Client: The target is a DUF4258 domain-containing protein from Bacteria, and the binder is a nanobody. How does the starting design sit?
Target sequence: MKPIRLTKHARGYFERRGFTVDEVETAIRSETWQSAEKGRLECAREYEFGRDWNGCRYAWKKVNPIFVEEETEIVVITVYTFYY
Starting nanobody: QVQLQESGGGLVQAGGSLRLSCAASGGTKGLLAMGWFRQAPGKEREFVAASLEGSTVTYYADSVRGRFTISRDNAKNTVYLEMNSLKPEDTAVYYCAASYTARGGDFRPSRFPFWGQGTQVTVSS

Here is the predicted structure of the unmutated complex.
Amino acid sequence: MKPIRLTKHARGYFERRGFTVDEVETAIRSETWQSAEKGRLECAREYEFGRDWNGCRYAWKKVNPIFVEEETEIVVITVYTFYY
Amino acid sequence: QVQLQESGGGLVQAGGSLRLSCAASGGTKGLLAMGWFRQAPGKEREFVAASLEGSTVTYYADSVRGRFTISRDNAKNTVYLEMNSLKPEDTAVYYCAASYTARGGDFRPSRFPFWGQGTQVTVSS
Repeated sequence: MKPIRLTKHARGYFERRGFTVDEVETAIRSETWQSAEKGRLECAREYEFGRDWNGCRYAWKKVNPIFVEEETEIVVITVYTFYY
Repeated sequence: QVQLQESGGGLVQAGGSLRLSCAASGGTKGLLAMGWFRQAPGKEREFVAASLEGSTVTYYADSVRGRFTISRDNAKNTVYLEMNSLKPEDTAVYYCAASYTARGGDFRPSRFPFWGQGTQVTVSS
């Protein structure tokens, strides 16, 4: 199983977007990979949320890593997170 | 500037289906988020569904998940909303919305600077 590494850019979004490393890794390990732009890959994992985030209540949260698969590791370029 | 035109609204019986379309024109290059909102009489405009440019990932309000499907035809700069198993509670004016950004990690109306004029969907009992 290839190790997963988040870039400095992707790590810069932790607080603002509300994802965790565990959520990113779970999505990559568990969900189907699809093609994204610029030869990158993506996947997403949806969670029941049922809580407040930034002053509003949301039923769902989805964590959507954008990554590349290299020979020896998976490199996460950015992570989108949406509450809805 | 970006212009959005909805079509496909109408009257349908409960349990029925309807397909909405939203054609985008003008400065469409770089539009990131496109989606659907709805507003019932006496209520605030609420999120229904969204998609992001260049991604297969889609988002749905809890009240419509499993019944509605958003899709895109990039060649036509058009986004669709397939609505199945319609309920009287789905009666509303449906609006297409778009943004160059996906700021804030949510789909509040204030995140979207561009809006269509709306199309009425009425679901009878």

Consultant: Residues are numbered straight along each chain. The second and third binding loops do most of the work, lying against target strands rich in aromatic residues. Leu52, Tyr59, Ala102 and Phe107 of the binder all rest on target Phe82, and Gly105 pairs backbone to backbone with target Tyr83. Thr56 bonds to target Glu42, while the framework's Arg65 forms a salt bridge with target Glu46. The structures are computed, not measured, and so are the outcomes: each change's effect is inferred from how a structure prediction model scores the interface.

Client: The first round makes three changes: Thr56 to Ser, Ala102 to Ser and Arg108 to Asn. Thr56 hydrogen-bonds to target Glu42 through both backbone and side chain, Ala102 sits against target Phe82, and Arg108 bonds to target Tyr58 and the backbone of target Asn54. What happens?

Consultant: The trio is less likely to bind, by the model, so the starting design stays the template. Ser56 keeps its bonds to target Glu42 and adds one to target Gln34, but Ser102 only grazes target Phe82 and Asn108 holds nothing steadily. The losses at 102 and 108 probably outweigh the gain at 56, though the round can't separate them.

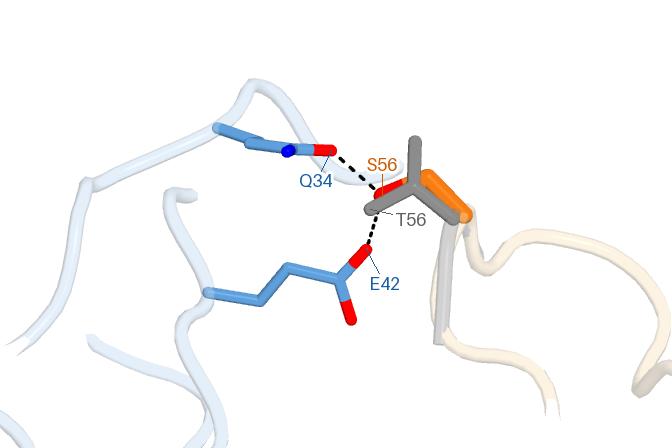
Thr56 to Ser, with the old side chain gray, the new one orange, and target Gln34 and Glu42 blue. Each close-up shows one of several predicted models, with close polar atoms joined by dashes; some don't hold up in repeat predictions, and the text doesn't count them.

Client: Next, Thr56 to Asn, Gly104 to Ile and Phe107 to Ile. Thr56 has the same bonds to target Glu42, Gly104 makes slight contact with target Trp53, and Phe107 lies against target Phe82 and Tyr84.

Consultant: Predicted affinity is much lower, and the template is unchanged. The model finds no placement it trusts, so there are no new contacts to read. Losing the aromatic ring at 107 may contribute, but nothing here isolates it.

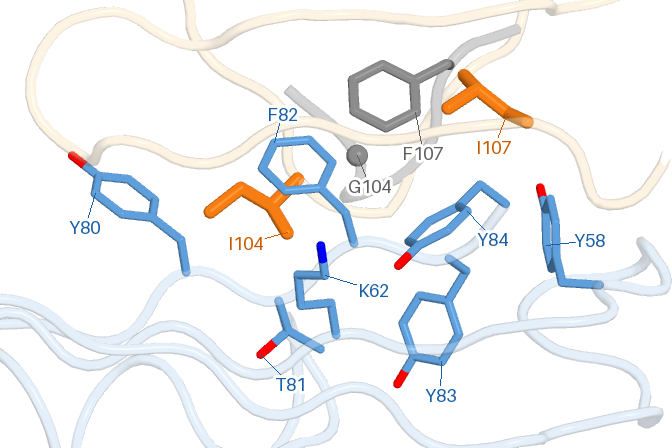
Gly104 to Ile and Phe107 to Ile, laid onto the earlier design's pose, near target residues including Phe82 and Tyr84.

Client: What about Leu52 to Val, Glu53 to Lys and Arg108 to Gln? Leu52 rests on target Phe82, Glu53 sits near target Glu37, a like charge, and Arg108 bonds to target Tyr58 and the backbone of target Asn54.

Consultant: Together they are predicted to be very harmful, and the template stays. Again the binder has no dependable placement. Val is smaller than Leu and Gln lacks Arg's charge, so either could weaken the contact, but the blame can't be assigned.

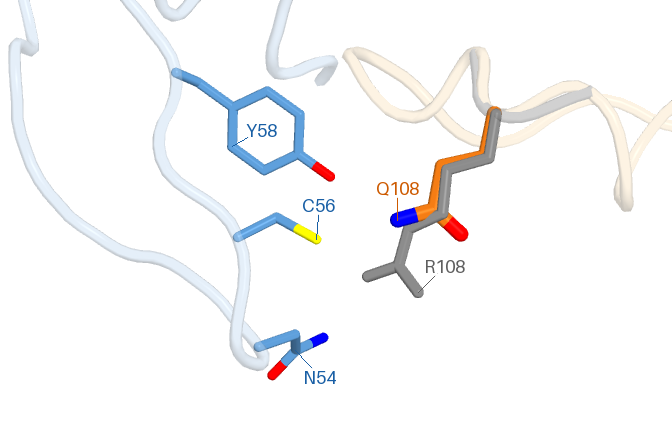
Arg108 to Gln, laid onto the earlier design's pose, with target Asn54, Cys56 and Tyr58.

Client: Now Glu53 to Lys by itself, replacing the acid that sits near target Glu37.

Consultant: This change alone is predicted to diminish binding greatly, so it isn't kept. The binder shifts to a different pose, in which Lys53 has no steady contact with the target. Charge alone would suggest relief beside an acid, so the contacts don't explain the result.

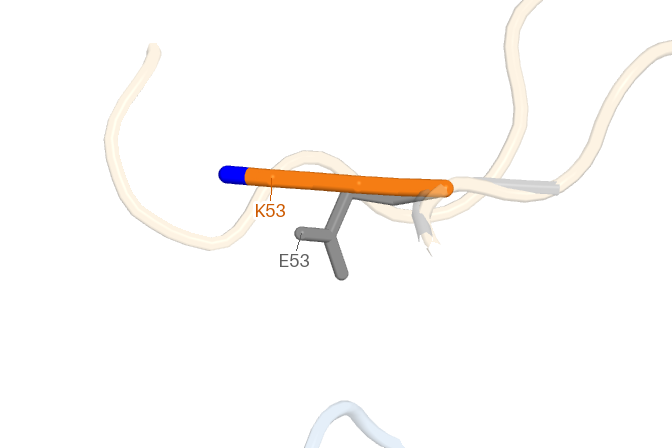
Glu53 to Lys, with the old binder laid onto the new pose and no target residue close enough to be drawn.

Client: The next round combines Tyr59 to Glu, Phe107 to Trp and Arg108 to Phe. Tyr59 lies against target Lys62, Phe82 and Tyr84, Phe107 against target Phe82 and Tyr84, and Arg108 bonds around target Asn54 and Tyr58.

Consultant: By the model, this version is far less likely to bind, and the template holds. No reliable placement emerges. A charged Glu is probably a poor substitute for an aromatic ring beside target Phe82 and Tyr84, though the other two changes may matter as well.

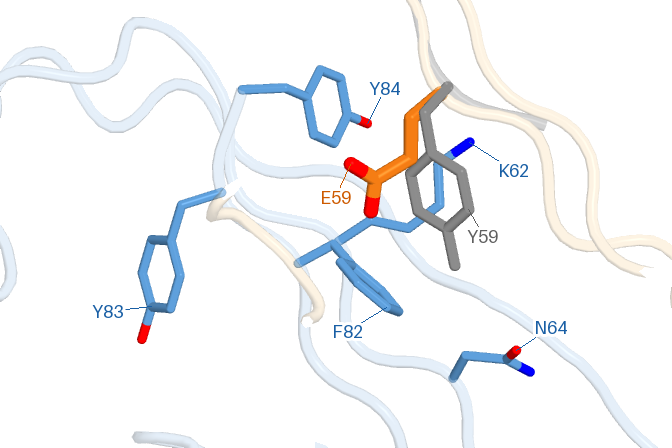
Tyr59 to Glu, laid onto the earlier design's pose, with target residues including Lys62, Phe82 and Tyr84.

Client: Back to position 53: Glu53 to Ile, on its own. The old residue is still the acid near target Glu37.

Consultant: Predicted affinity drops sharply, and the change is dropped. Ile53 now rests on target Gly39, but the whole binder has moved to a different pose. Removing the like charge doesn't help here, and the contacts don't say why.

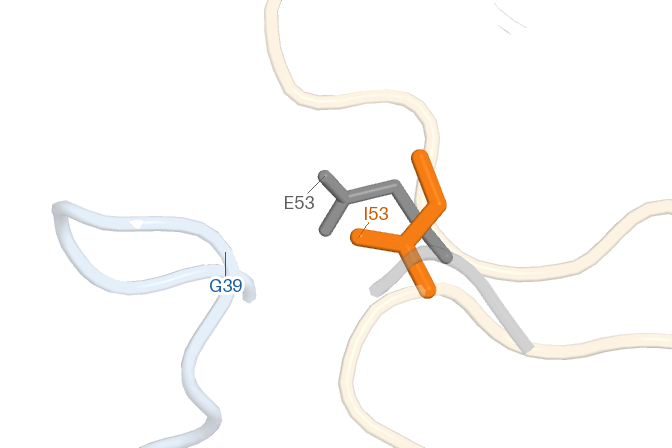
Glu53 to Ile, with the old binder laid onto the new pose and target Gly39 shown.

Client: Then Glu53 to Lys, Tyr59 to Leu and Arg108 to Lys together. Glu53 is near target Glu37, Tyr59 touches target Lys62, Phe82 and Tyr84, and Arg108 bonds to target Tyr58 and the backbone of target Asn54.

Consultant: This combination is predicted to boost binding, and all three changes enter the template. Leu59 keeps all three of Tyr59's contacts, Lys53 has no steady one, and Lys108 makes only light contact. Elsewhere, Val57 reaches target Phe82, Arg103 reaches target Tyr80, and Gly105 also pairs with the backbone of target Thr81. A greasy Leu suits the aromatic patch, but the gain belongs to the set: Lys53 alone fails on the starting design.

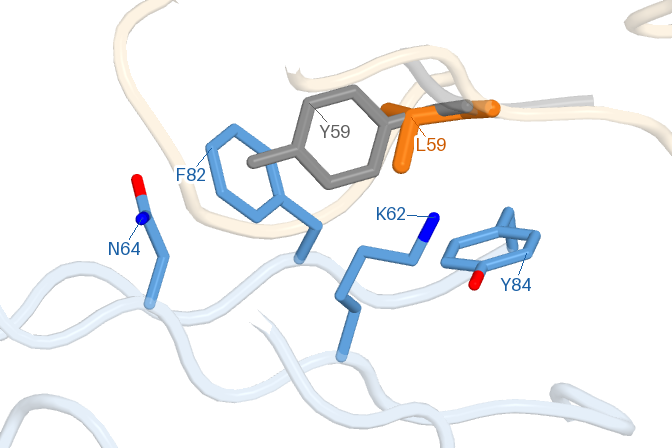
Tyr59 to Leu, with target Lys62, Asn64, Phe82 and Tyr84.

Client: On this new template, consider Gly54 to Tyr, Leu59 to Tyr and Asp106 to Arg. Gly54 just brushes target Glu37 and Glu42, Leu59 has the contacts you describe, and Asp106 bonds to target Asn54 and Tyr58.

Consultant: The three are predicted to be severely harmful, so the template is unchanged. The model can't place the binder with confidence. Arg reverses the charge at 106, which may cost those bonds, but the round doesn't single it out.

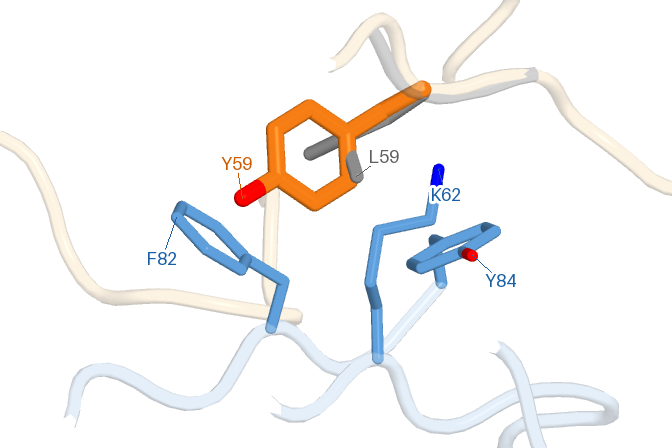
Leu59 to Tyr, laid onto the earlier design's pose, with target Lys62, Phe82 and Tyr84.

Client: Ser99 to Asp is a single change in the third loop, where Ser99 has no steady contact with the target.

Consultant: Predicted affinity increases, and Asp99 joins the template. It doesn't touch the target either. The one new contact is Lys108 against target Cys56, which hardly accounts for the gain, so any effect of Asp99 is probably indirect.

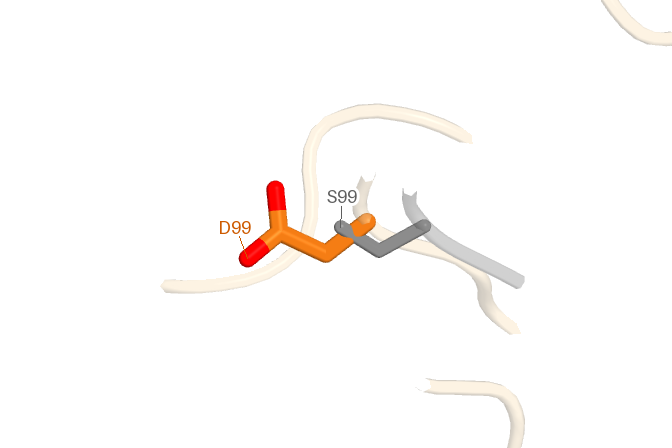
Ser99 to Asp, with no target residue close enough to be drawn.

Client: Thr56 to Val comes alone. In this template Thr56 rests on target Gln34 and bonds to target Glu42 through backbone and side chain.

Consultant: It is predicted to be harmless, with no real difference either way, so Thr56 stays. Val56 keeps the backbone bond and lies against both target Gln34 and Glu42. Val is close to Thr in size, which probably offsets the lost side-chain bond.

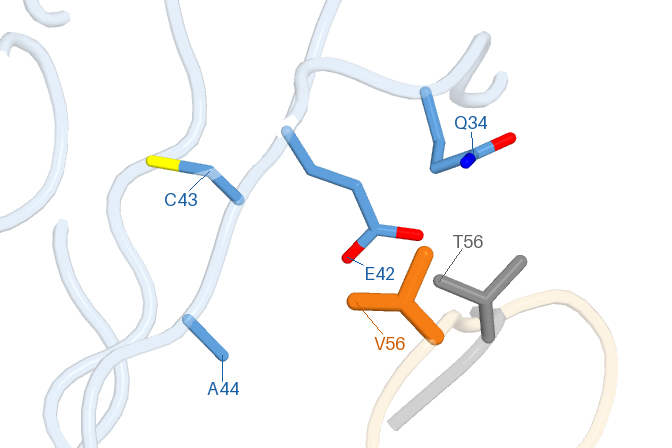
Thr56 to Val, with target Gln34, Glu42, Cys43 and Ala44.

Client: What of Thr56 to Leu, Leu59 to Ser and Phe107 to Leu? Thr56 is as before, Leu59 covers target Lys62, Phe82 and Tyr84, and Phe107 touches target Phe82 and pairs with the backbone of target Tyr83.

Consultant: This set is less likely to bind, by the model, and isn't adopted. Leu56 has no hydrogen bond to target Glu42, Ser59 touches only target Tyr84, and Leu107 keeps its backbone pairing but trades target Phe82 for Tyr84. Lys53 gains a salt bridge with target Glu42, evidently not enough to compensate. Small, polar Ser59 is a plausible weak point, though not an isolated one.

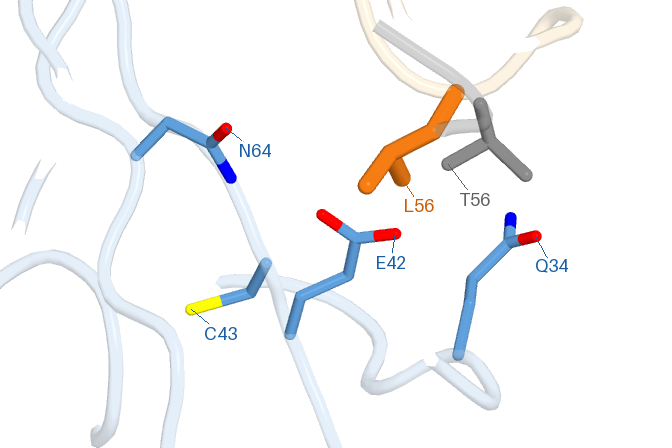
Thr56 to Leu, with target Gln34, Glu42, Cys43 and Asn64.

Client: The next set is Leu59 to Tyr, Asp106 to Ser and Pro109 to Ala. Leu59 and Asp106 have the contacts already given, and Pro109 has no steady one.

Consultant: Predicted affinity is lower, and the template remains. Tyr59 touches the same three target residues as Leu59. Ser106 still bonds to target Tyr58 but not Asn54, and Ala109 makes no steady contact. Val57 leaves target Phe82, which may matter, yet other contacts appear, so the picture is mixed.

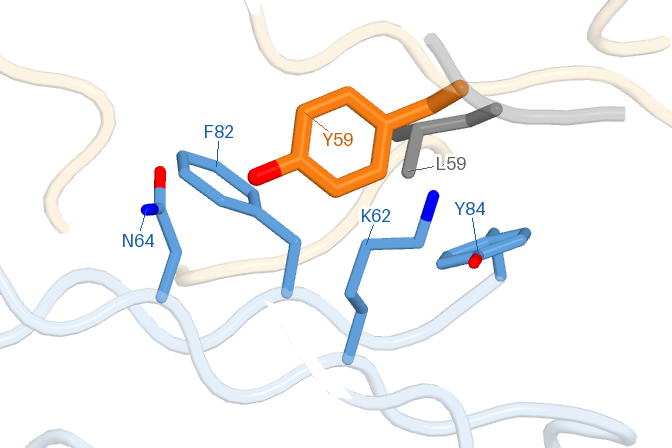
Leu59 to Tyr, with target Lys62, Asn64, Phe82 and Tyr84.

Client: Gly105 to Ser is alone in its round. Gly105 pairs backbone to backbone with target Thr81 and Tyr83.

Consultant: The change is predicted to be harmful, so Gly105 stays. Ser105 pairs only with target Thr81, while Thr56 loses its side-chain bond to target Glu42 and Asp106 its bond to target Asn54. Even a small added side chain probably disturbs this close backbone pairing.

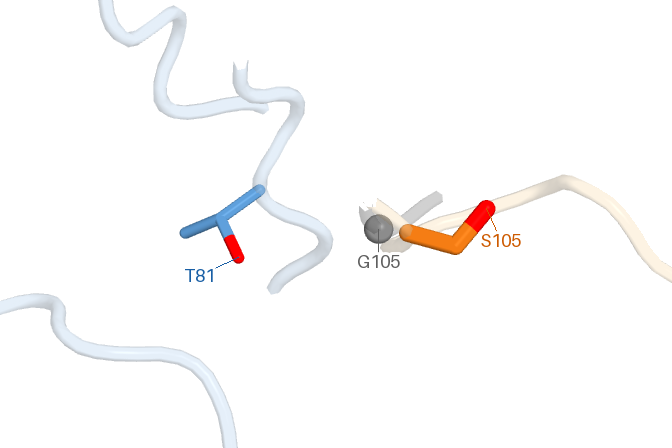
Gly105 to Ser, with target Thr81.

Client: Now Gly54 to Tyr, Thr56 to Pro and Asp106 to Ser. Gly54 brushes target Glu37 and Glu42, Thr56 bonds to target Glu42, and Asp106 bonds to target Asn54 and Tyr58.

Consultant: Taken together, they leave predicted affinity essentially level, and the template is kept. Tyr54 rests on target Glu37, Pro56 lies against target Gln34 and Glu42 without hydrogen bonds, and Ser106 retains its bond to target Tyr58. The added packing may balance the lost bonds.

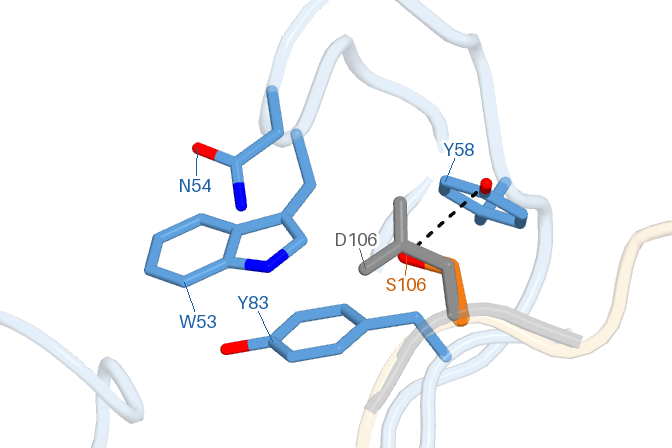
Asp106 to Ser, with target Trp53, Asn54, Tyr58 and Tyr83.

Client: Val57 to Thr is another single change. Val57 sits against target Asn64 and Phe82.

Consultant: It is predicted to diminish binding, and Val57 is retained. Thr57 still touches target Phe82 and gains a hydrogen bond to target Lys62, but loses target Asn64. The two side chains are similar in size, so the greasier one probably suits this spot better.

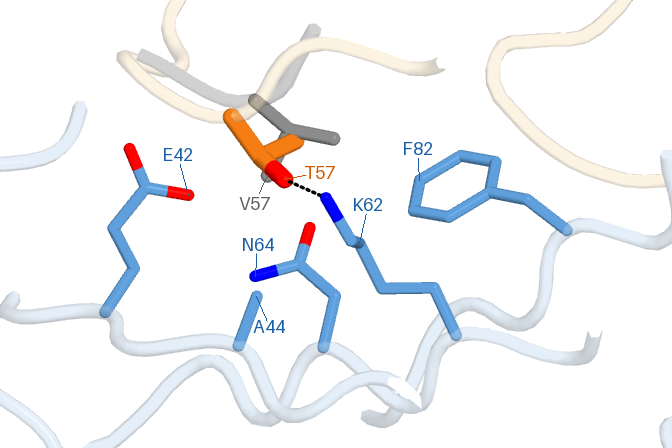
Val57 to Thr, with target residues including Lys62, Asn64 and Phe82.

Client: And Leu59 to Tyr, this time alone, where Leu59 lies against target Lys62, Phe82 and Tyr84?

Consultant: The model rates it much less likely to bind, so Leu59 stays. Tyr59 meets the same three residues, but Val57 loses target Phe82, Thr56 loses target Gln34 and Asp106 loses its bond to target Asn54. Tyr's larger size may push the neighbours out of place, though the contacts don't fully explain so large a drop.

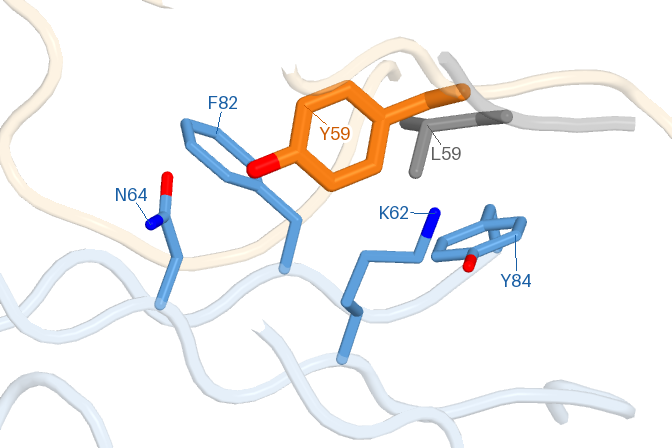
Leu59 to Tyr, with target Lys62, Asn64, Phe82 and Tyr84.

Client: Which design finishes best?

Consultant: The template set by Ser99 to Asp. It differs from the start by Lys53, Leu59, Asp99 and Lys108, and its predicted affinity is far higher than the starting design's.
Final nanobody: QVQLQESGGGLVQAGGSLRLSCAASGGTKGLLAMGWFRQAPGKEREFVAASLKGSTVTLYADSVRGRFTISRDNAKNTVYLEMNSLKPEDTAVYYCAADYTARGGDFKPSRFPFWGQGTQVTVSS

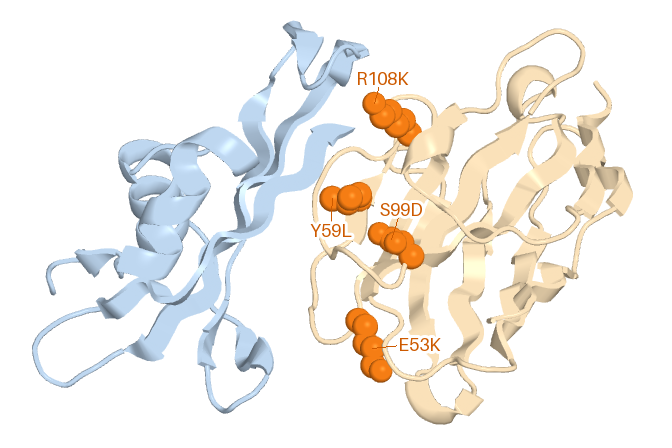
The whole final complex, target pale blue and binder pale orange, with the side chains that differ from the start as orange spheres.

Client: So what does this target want from a binder?

Consultant: The predictions favor a greasy surface over target Phe82 and its neighbours. At 59 they prefer Leu: in the later template, Tyr alone costs a lot, and Ser and Glu appear only in losing sets. At 57 they prefer Val to Thr. Phe107 looks worth keeping, since Ile, Trp and Leu all lose there, though always in company.

Gly105 should stay bare for its backbone pairing with target Thr81 and Tyr83. Position 56 is more forgiving: Val is neutral alone and Pro is neutral within a set. At 106, Asp or Ser can bond to target Tyr58, while Arg appears only in a failing set. Arg65, with its salt bridge to target Glu46, is never varied, so its importance is untested.

Position 53 calls for caution. Lys or Ile alone is very harmful in the starting design, yet Lys belongs to the winning set with Leu59 and Lys108. Asp99 is favored without touching the target. Avoid polar replacements on the greasy patch, avoid adding a side chain at 105, and don't assume that a change behaves the same in a different template.